# Fitting a nanobody to a phage sigma factor

## The target and its site

The target is an ECF sigma factor from an unclassified member of the Caudoviricetes, the tailed phages, and the chain shown may be only one domain of it. Sigma factors direct RNA polymerase to the promoters where transcription begins. The binder is a nanobody, a single antibody domain that reaches its target mainly through three loops, CDR1 to CDR3.

No nanobody described here has been made or tested: the structures are computed, and so are the effects on binding.

Target sequence: MDRGLIKYFWDCGDSQIIEFAMIRARLNRREKEAVSLLLDECYTQEKAAEVMDISVRNVQKIWYSAADKLLSIPWVVAYAKELKNK

Starting nanobody: QVQLQESGGGLVQAGGSLRLSCAASGNISSDDIMGWYRQAPGKERELVAGIDDEGAAIYADSVKGRFTISRDNAKNTVYLQMNSLKPEDTAVYYCAVAPGFRFFYPDRVSYWGQGTQVTVSS

This is the structural model for those sequences.
Amino acid sequence: MDRGLIKYFWDCGDSQIIEFAMIRARLNRREKEAVSLLLDECYTQEKAAEVMDISVRNVQKIWYSAADKLLSIPWVVAYAKELKNK
Amino acid sequence: QVQLQESGGGLVQAGGSLRLSCAASGNISSDDIMGWYRQAPGKERELVAGIDDEGAAIYADSVKGRFTISRDNAKNTVYLQMNSLKPEDTAVYYCAVAPGFRFFYPDRVSYWGQGTQVTVSS
Repeated sequence: MDRGLIKYFWDCGDSQIIEFAMIRARLNRREKEAVSLLLDECYTQEKAAEVMDISVRNVQKIWYSAADKLLSIPWVVAYAKELKNK
Repeated sequence: QVQLQESGGGLVQAGGSLRLSCAASGNISSDDIMGWYRQAPGKERELVAGIDDEGAAIYADSVKGRFTISRDNAKNTVYLQMNSLKPEDTAVYYCAVAPGFRFFYPDRVSYWGQGTQVTVSS
């Protein structure tokens, strides 16, 4: 599982597709917050941890959980690969 | 081949309700998203709602809270319950089916229905 694919998917720029993927993946509130800070705001894990008032280790765990949930969806992986190969 | 047949359109007063149905003939895969687009005169076809085989649903902002999409996988049928209808909801509603992300791009949609007219009078 290549978590780097999530960046390609997220950079599609279509908020409806991204919102649908998050619903299908059943991301919880903290997972949605982490992906927004890391991918939309482009924060470092350290800055995201400061904003979320949690440890950097916990930001990483939340990020891994969110990314793995999204990549469990076959069409998310397929679209990420299509975008990577353009 | 998949053919899509919409039903349930009509004329309704503002504030009223309608329920659209779309029955698919042929094989629908587990990767397919089913849902609805609409097109008002002089406008581009726009997404209304979509639903996957597990019940995850997405809505256009303009219809959130008023419309509900549902799906009966055994019948390969999708339903759109439209409540609190407004004149700006007046359009031809098209059933659409496509695998995954392709559903969100009208030019990549696999199958379209013939359309059903919804007219909301003030």

Numbering runs sequentially along each chain as shown, not by an antibody scheme.

The modelled site is helical, and it mixes greasy and charged residues. At its center the target offers Ile17 and Phe20, with Gln16 and Glu19 beside them and Arg24 further along. A second patch holds Trp75, Tyr79 and Glu82.

The starting nanobody covers both. From CDR1, Ile33 rests on the target's Phe20. From CDR2, Asp52 and Glu54 each form a salt bridge with Arg24, while Ala56 and Ile58 sit against Phe20. Lys64, in the framework, pairs with Glu19. From CDR3, Phe104 covers Gln16, Ile17 and Phe20, Tyr105 reaches Ile17 and Tyr79, Phe101 nestles among Trp75, Tyr79 and Glu82, and Arg108 forms a salt bridge with Glu82.

Each variant below is compared with the parent, meaning the best design so far. At first that is the starting nanobody.

## The charged edges and the CDR2 center

So here's the deal with the Arg108 to Tyr variant: it is predicted to bind the target far worse. In the parent, this CDR3 arginine pairs with the target's Glu82. The tyrosine finds no lasting contact, and nearby Phe101 also loses its hold on Glu82. The likely reason is charge: tyrosine is neutral and cannot replace a salt bridge to an acidic residue. The parent stays.

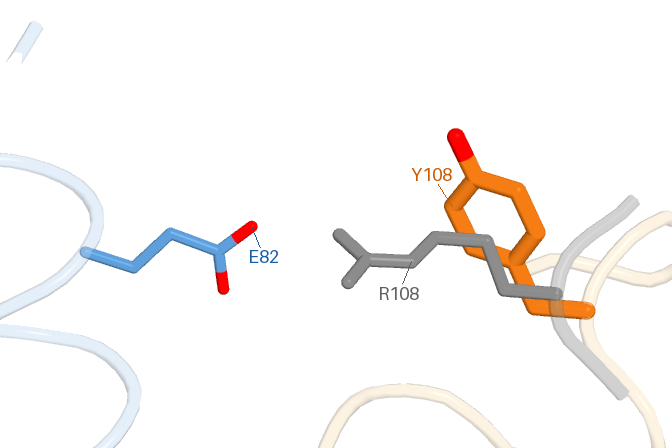
Arg108 to Tyr, with the old side chain in gray, the new one in orange and the target's Glu82 in blue. Throughout, dashed lines are the polar contacts of just the one model drawn; only those that persist from model to model count as bonds in the text.

Next to the parent, the Ile58 to Arg variant is predicted to bind the target far worse. Ile58 sits in CDR2, against the target's Glu19 and Phe20. With arginine there, the model no longer settles on a trustworthy arrangement, so its new contacts can't be read. Arginine could in principle pair with Glu19, but a long, charged chain probably suits the greasy surface of Phe20 poorly. The parent is unchanged.

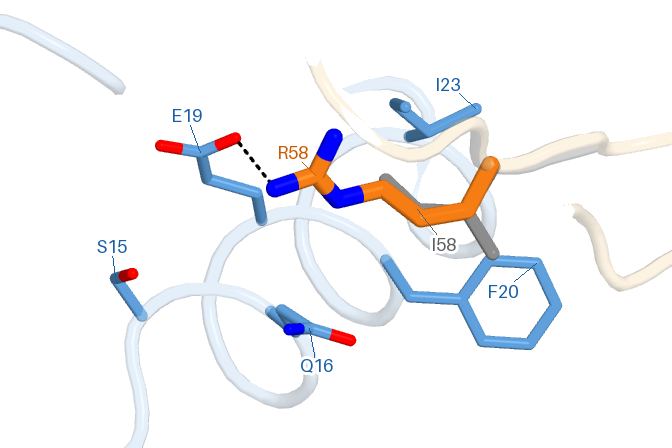
Ile58 to Arg, shown with the target's Ser15, Gln16, Glu19, Phe20 and Ile23.

If Glu54 is changed to Lys, binding to the target is likely to be comparable. The CDR2 glutamate touches the target's Arg24 and forms a salt bridge with it. Lysine keeps the touch but loses the salt bridge, and it sets one positive charge near another. That so little changes suggests the Glu54 salt bridge contributes little overall; Asp52 still pairs with the same arginine. With no gain to keep, Glu54 stays in the parent.

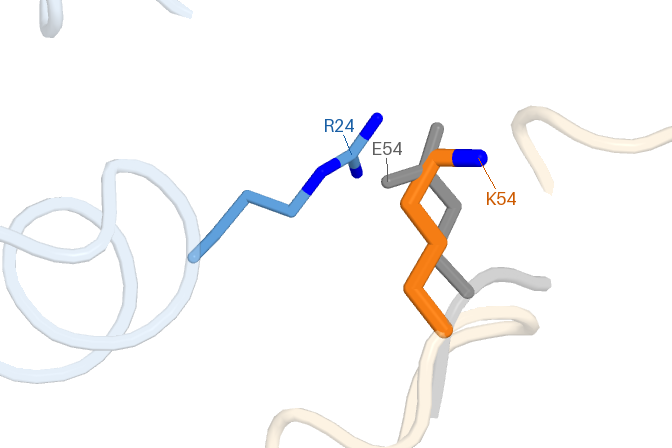
Glu54 to Lys, beside the target's Arg24.

## The aromatic patch and two glycines

Against the target, the Phe101 to Met form is predicted to perform far worse than the parent. Phe101 is the CDR3 residue that fills the space among the target's Trp75, Tyr79 and Glu82. Methionine is also greasy, but it is flexible and has no ring, and the model can't place this variant with confidence. The inference is that two aromatic neighbors favor a flat, rigid ring. Phe101 remains.

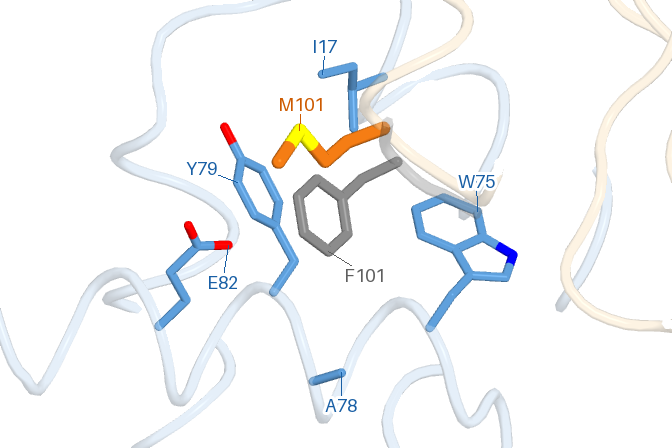
Phe101 to Met, with the target's Ile17, Trp75, Ala78, Tyr79 and Glu82.

In the presence of Gly100 to Ser, predicted binding to the target appears greatly diminished. The glycine, next to Phe101 in CDR3, has only a passing contact with the target's Trp75. Serine makes a fuller one, yet the prediction drops sharply, so the contacts don't explain the result. One possibility is that the loop needs glycine's small size or flexibility here. The parent keeps its glycine.

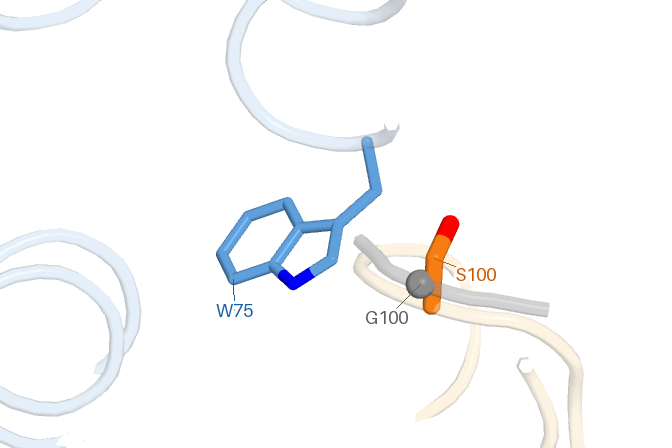
Gly100 to Ser, near the target's Trp75.

Scoring of Gly50 to Glu against the target places it far below the parent, as a prediction. Gly50 lies in CDR2 and only brushes the target's Phe20. The model gives no reliable placement for the glutamate variant, so what the new side chain touches is unknown. Bulk and negative charge beside a greasy phenylalanine are a plausible cause. The parent carries on as before.

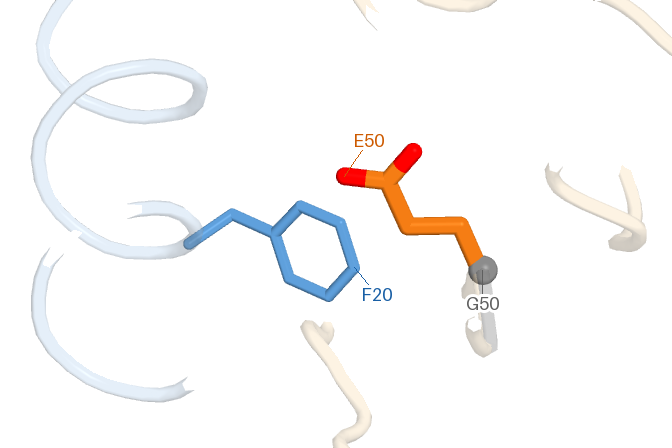
Gly50 to Glu, laid onto the earlier design's pose, with the target's Phe20.

## Where CDR2 and CDR3 meet the helix

So here's the deal with the Asp52 to Glu variant: it is predicted to bind the target worse. Asp52, in CDR2, touches the target's Phe20 and forms a salt bridge with Arg24. Glutamate does both and adds further contact with Arg24, but Ala56 loses its place on Phe20. The charge is the same, so the extra length is the likely problem, perhaps by shifting the neighboring loop. Asp52 stays.

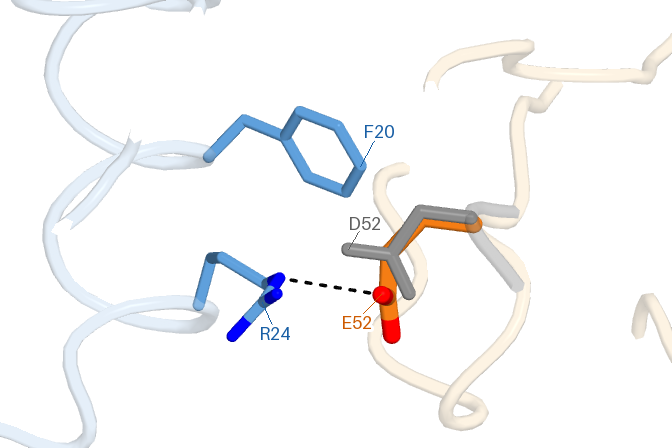
Asp52 to Glu in the starting background, with the target's Phe20 and Arg24.

Next to the parent, the Tyr105 to Glu variant is predicted to bind the target far worse. The CDR3 tyrosine lies against the target's Ile17 and Tyr79 and hydrogen-bonds to Tyr79. Glutamate keeps only a glancing contact with Tyr79, and Ala56 again comes away from Phe20. A charged side chain is a poor partner for Ile17, which probably accounts for much of the loss. Tyr105 is kept.

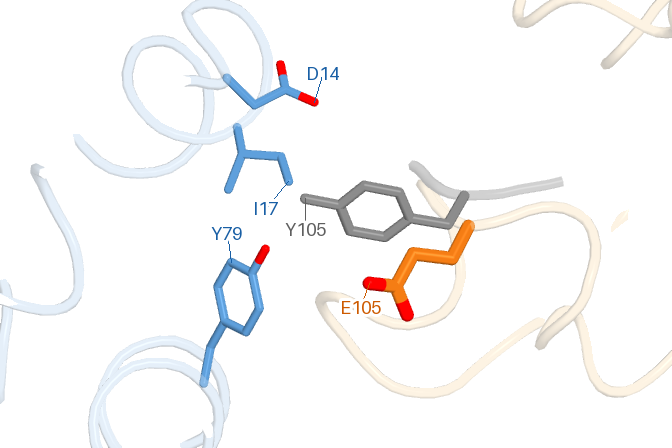
Tyr105 to Glu, with the target's Asp14, Ile17 and Tyr79.

If Ala56 is changed to Phe, binding to the target is likely to be poorer. The small CDR2 alanine rests on the target's Phe20 and Arg24. Phenylalanine touches both and also reaches Ile23 and Arg26. More contact goes with a weaker prediction, so contacts alone don't explain it; a large ring may simply be too bulky for this spot. The alanine stays.

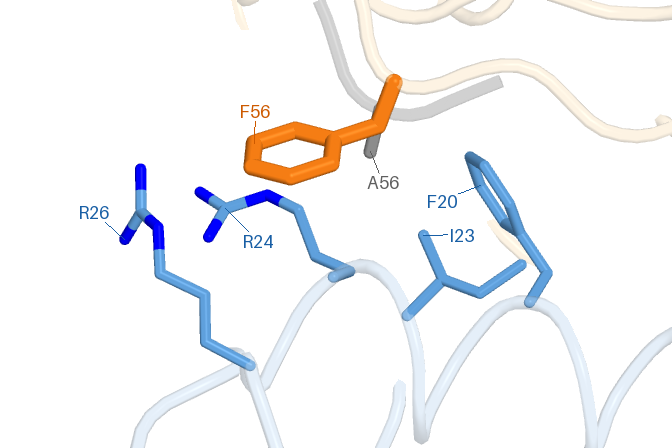
Ala56 to Phe, with the target's Phe20, Ile23, Arg24 and Arg26.

Against the target, the Phe104 to Tyr form is predicted to perform far worse than the parent. Phe104, in CDR3, covers the target's Gln16, Ile17 and Phe20. Tyrosine keeps the ring and adds one hydroxyl, yet the model loses its confident placement. The added polar group probably sits badly against such a greasy surface. Phe104 remains.

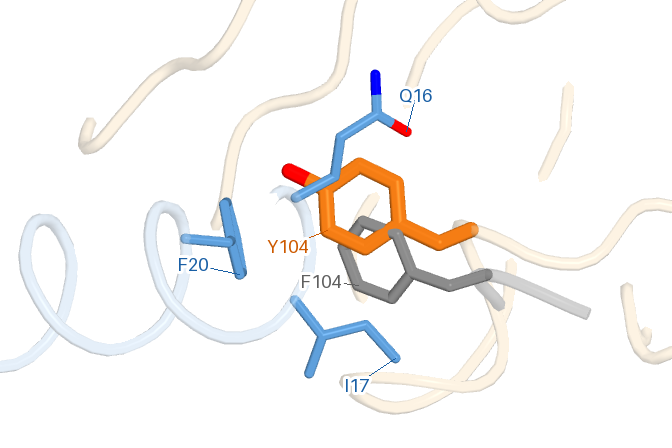
Phe104 to Tyr, with the target's Gln16, Ile17 and Phe20.

## Around Arg24

In the presence of Glu54 to Phe, predicted binding to the target appears enhanced. The CDR2 glutamate gives up its salt bridge with the target's Arg24, and the phenylalanine rests against that arginine instead. Nearby, Ala56 gains contact with Ile23. Aromatic rings often pair well with arginine, which may more than repay the lost charge pairing. This change is carried forward, so the parent now has Phe54.

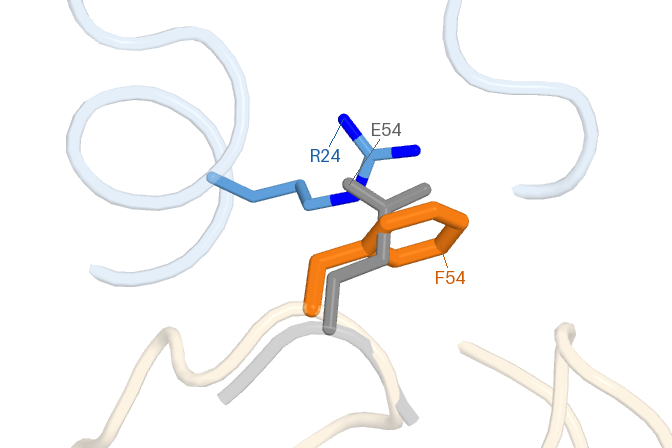
Glu54 to Phe, beside the target's Arg24.

Scoring of Gly100 to Thr against the target places it below the new parent, as a prediction. Threonine touches the target's Phe20 and Trp75, where the glycine barely met Trp75. Elsewhere, Ile58 gains Ile23 and Tyr105 gains Asp14, but Phe101 loses both Trp75 and Glu82, and Tyr105 loses its hydrogen bond to Tyr79. The added bulk appears to disturb the CDR3 residues around it. Gly100 stays.

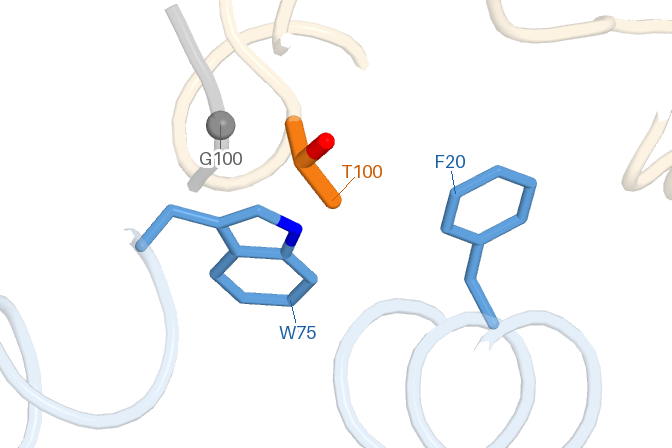
Gly100 to Thr, with the target's Phe20 and Trp75.

So here's the deal with the Asp52 to Glu variant, now built on the Phe54 parent: it is predicted to bind the target far worse. Glutamate again keeps the salt bridge with the target's Arg24 and the contact with Phe20, but Ala56 loses both Phe20 and Ile23. The extra length again looks like the likely culprit. The parent holds on to Asp52.

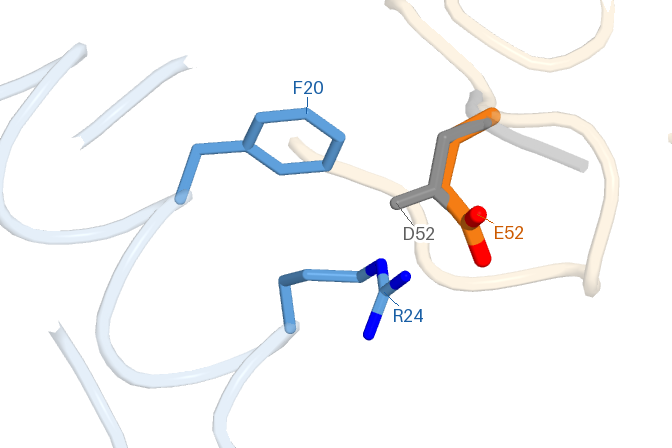
Asp52 to Glu in the Phe54 background, with the target's Phe20 and Arg24.

## The rim of CDR2 and the reach of CDR3

Next to the parent, the Tyr59 to Trp variant is predicted to bind the target about equally well. This CDR2 residue only grazes the target's Gln16, and so does the tryptophan. Neighboring Ile58 picks up contact with Gln16, without a clear benefit. A side chain this far out probably has little influence. Tyr59 stays.

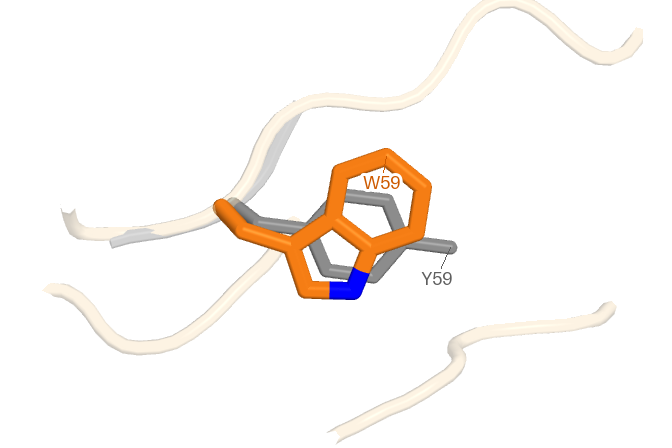
Tyr59 to Trp, with no target residue close enough to be drawn.

If Ala57 is changed to Ser, binding to the target is likely to be comparable. Both side chains lightly touch the target's Phe20 and Ile23, and no other contact shifts. The two are close in size, and the added hydroxyl seems to matter little at so slight a contact. The parent keeps Ala57.

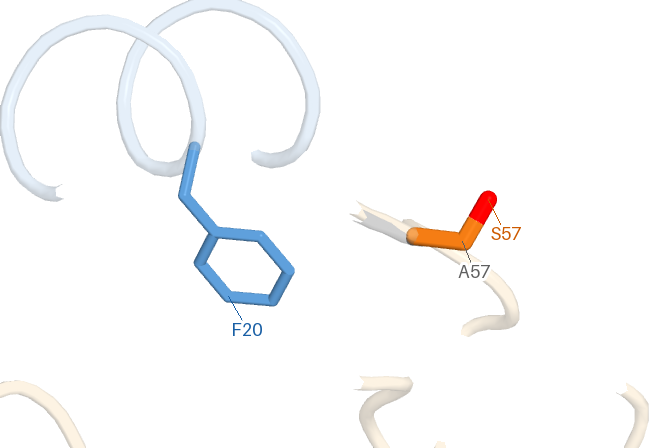
Ala57 to Ser, near the target's Phe20.

Against the target, the Asp52 to Leu form is predicted to perform far worse than the parent. Leucine still touches the target's Phe20 and Arg24, but the salt bridge with Arg24 is gone. Phe101 gains Ile17, while Ala56 loses Phe20, Ile23 and Arg24. Losing the negative charge beside an arginine is the likely cause. Asp52 remains.

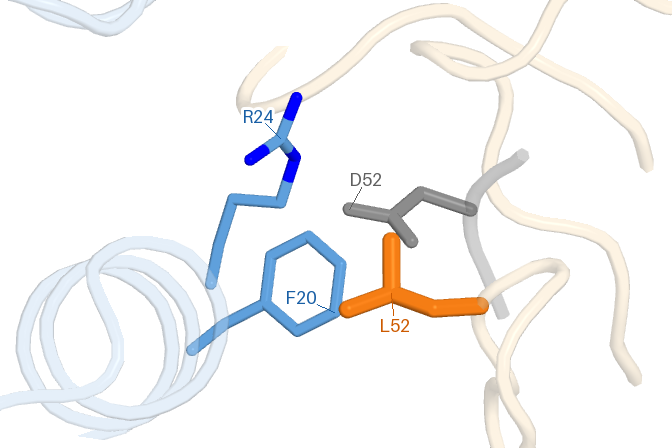
Asp52 to Leu, with the target's Phe20 and Arg24.

In the presence of Tyr105 to Ile, predicted binding to the target appears enhanced. Isoleucine keeps the contact with the target's Ile17 but gives up Tyr79, including the hydrogen bond. Phe101 lets go of Glu82 and gains Ile17, and Ile58 gains Gln16. A compact, greasy side chain probably suits Ile17 well enough to outweigh the lost polar contact. The change is carried forward.

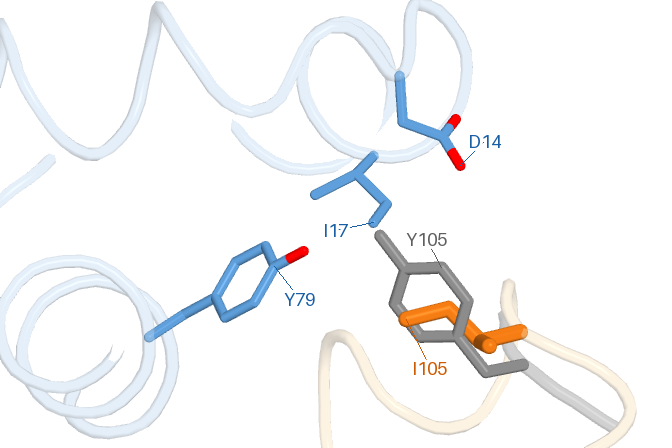
Tyr105 to Ile, with the target's Asp14, Ile17 and Tyr79.

The best design overall is therefore the starting nanobody with Phe54 and Ile105. It is predicted to bind better than the start, and its modelled interface is confident.

Final nanobody: QVQLQESGGGLVQAGGSLRLSCAASGNISSDDIMGWYRQAPGKERELVAGIDDFGAAIYADSVKGRFTISRDNAKNTVYLQMNSLKPEDTAVYYCAVAPGFRFFIPDRVSYWGQGTQVTVSS

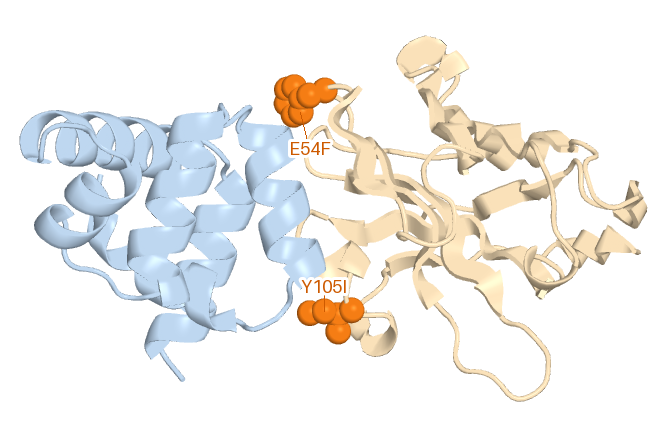
The whole final complex, with the target in pale blue, the nanobody in pale orange, and Phe54 and Ile105 as orange spheres.

## What this target wants from a binder

The predictions favor a greasy core with charges placed around it. Over the target's Ile17 and Phe20, they favor phenylalanine at 104 and an uncharged, greasy residue at 58. Position 105 favors isoleucine over tyrosine, and glutamate fares badly there. Position 101 favors phenylalanine over methionine beside Trp75 and Tyr79.

Charge matters where it meets its opposite. Aspartate at 52 is favored for Arg24: leucine lacks the charge, and glutamate has it but fares worse in both backgrounds. Arginine at 108 is favored for Glu82. At 54, charge seems dispensable, since lysine matches glutamate and phenylalanine beats both. Ile33 on Phe20 and Lys64 with Glu19 persist in the final model, but neither was varied, so their worth is untested.

Small residues are favored at 50, 56 and 100, where every larger side chain tried was predicted to be worse, even when it touched more of the target. Positions 57 and 59 tolerate the single change tried at each. For this target, the predictions warn against charge on the greasy center, bulk in the tight spots, and counting contacts as if each were a gain.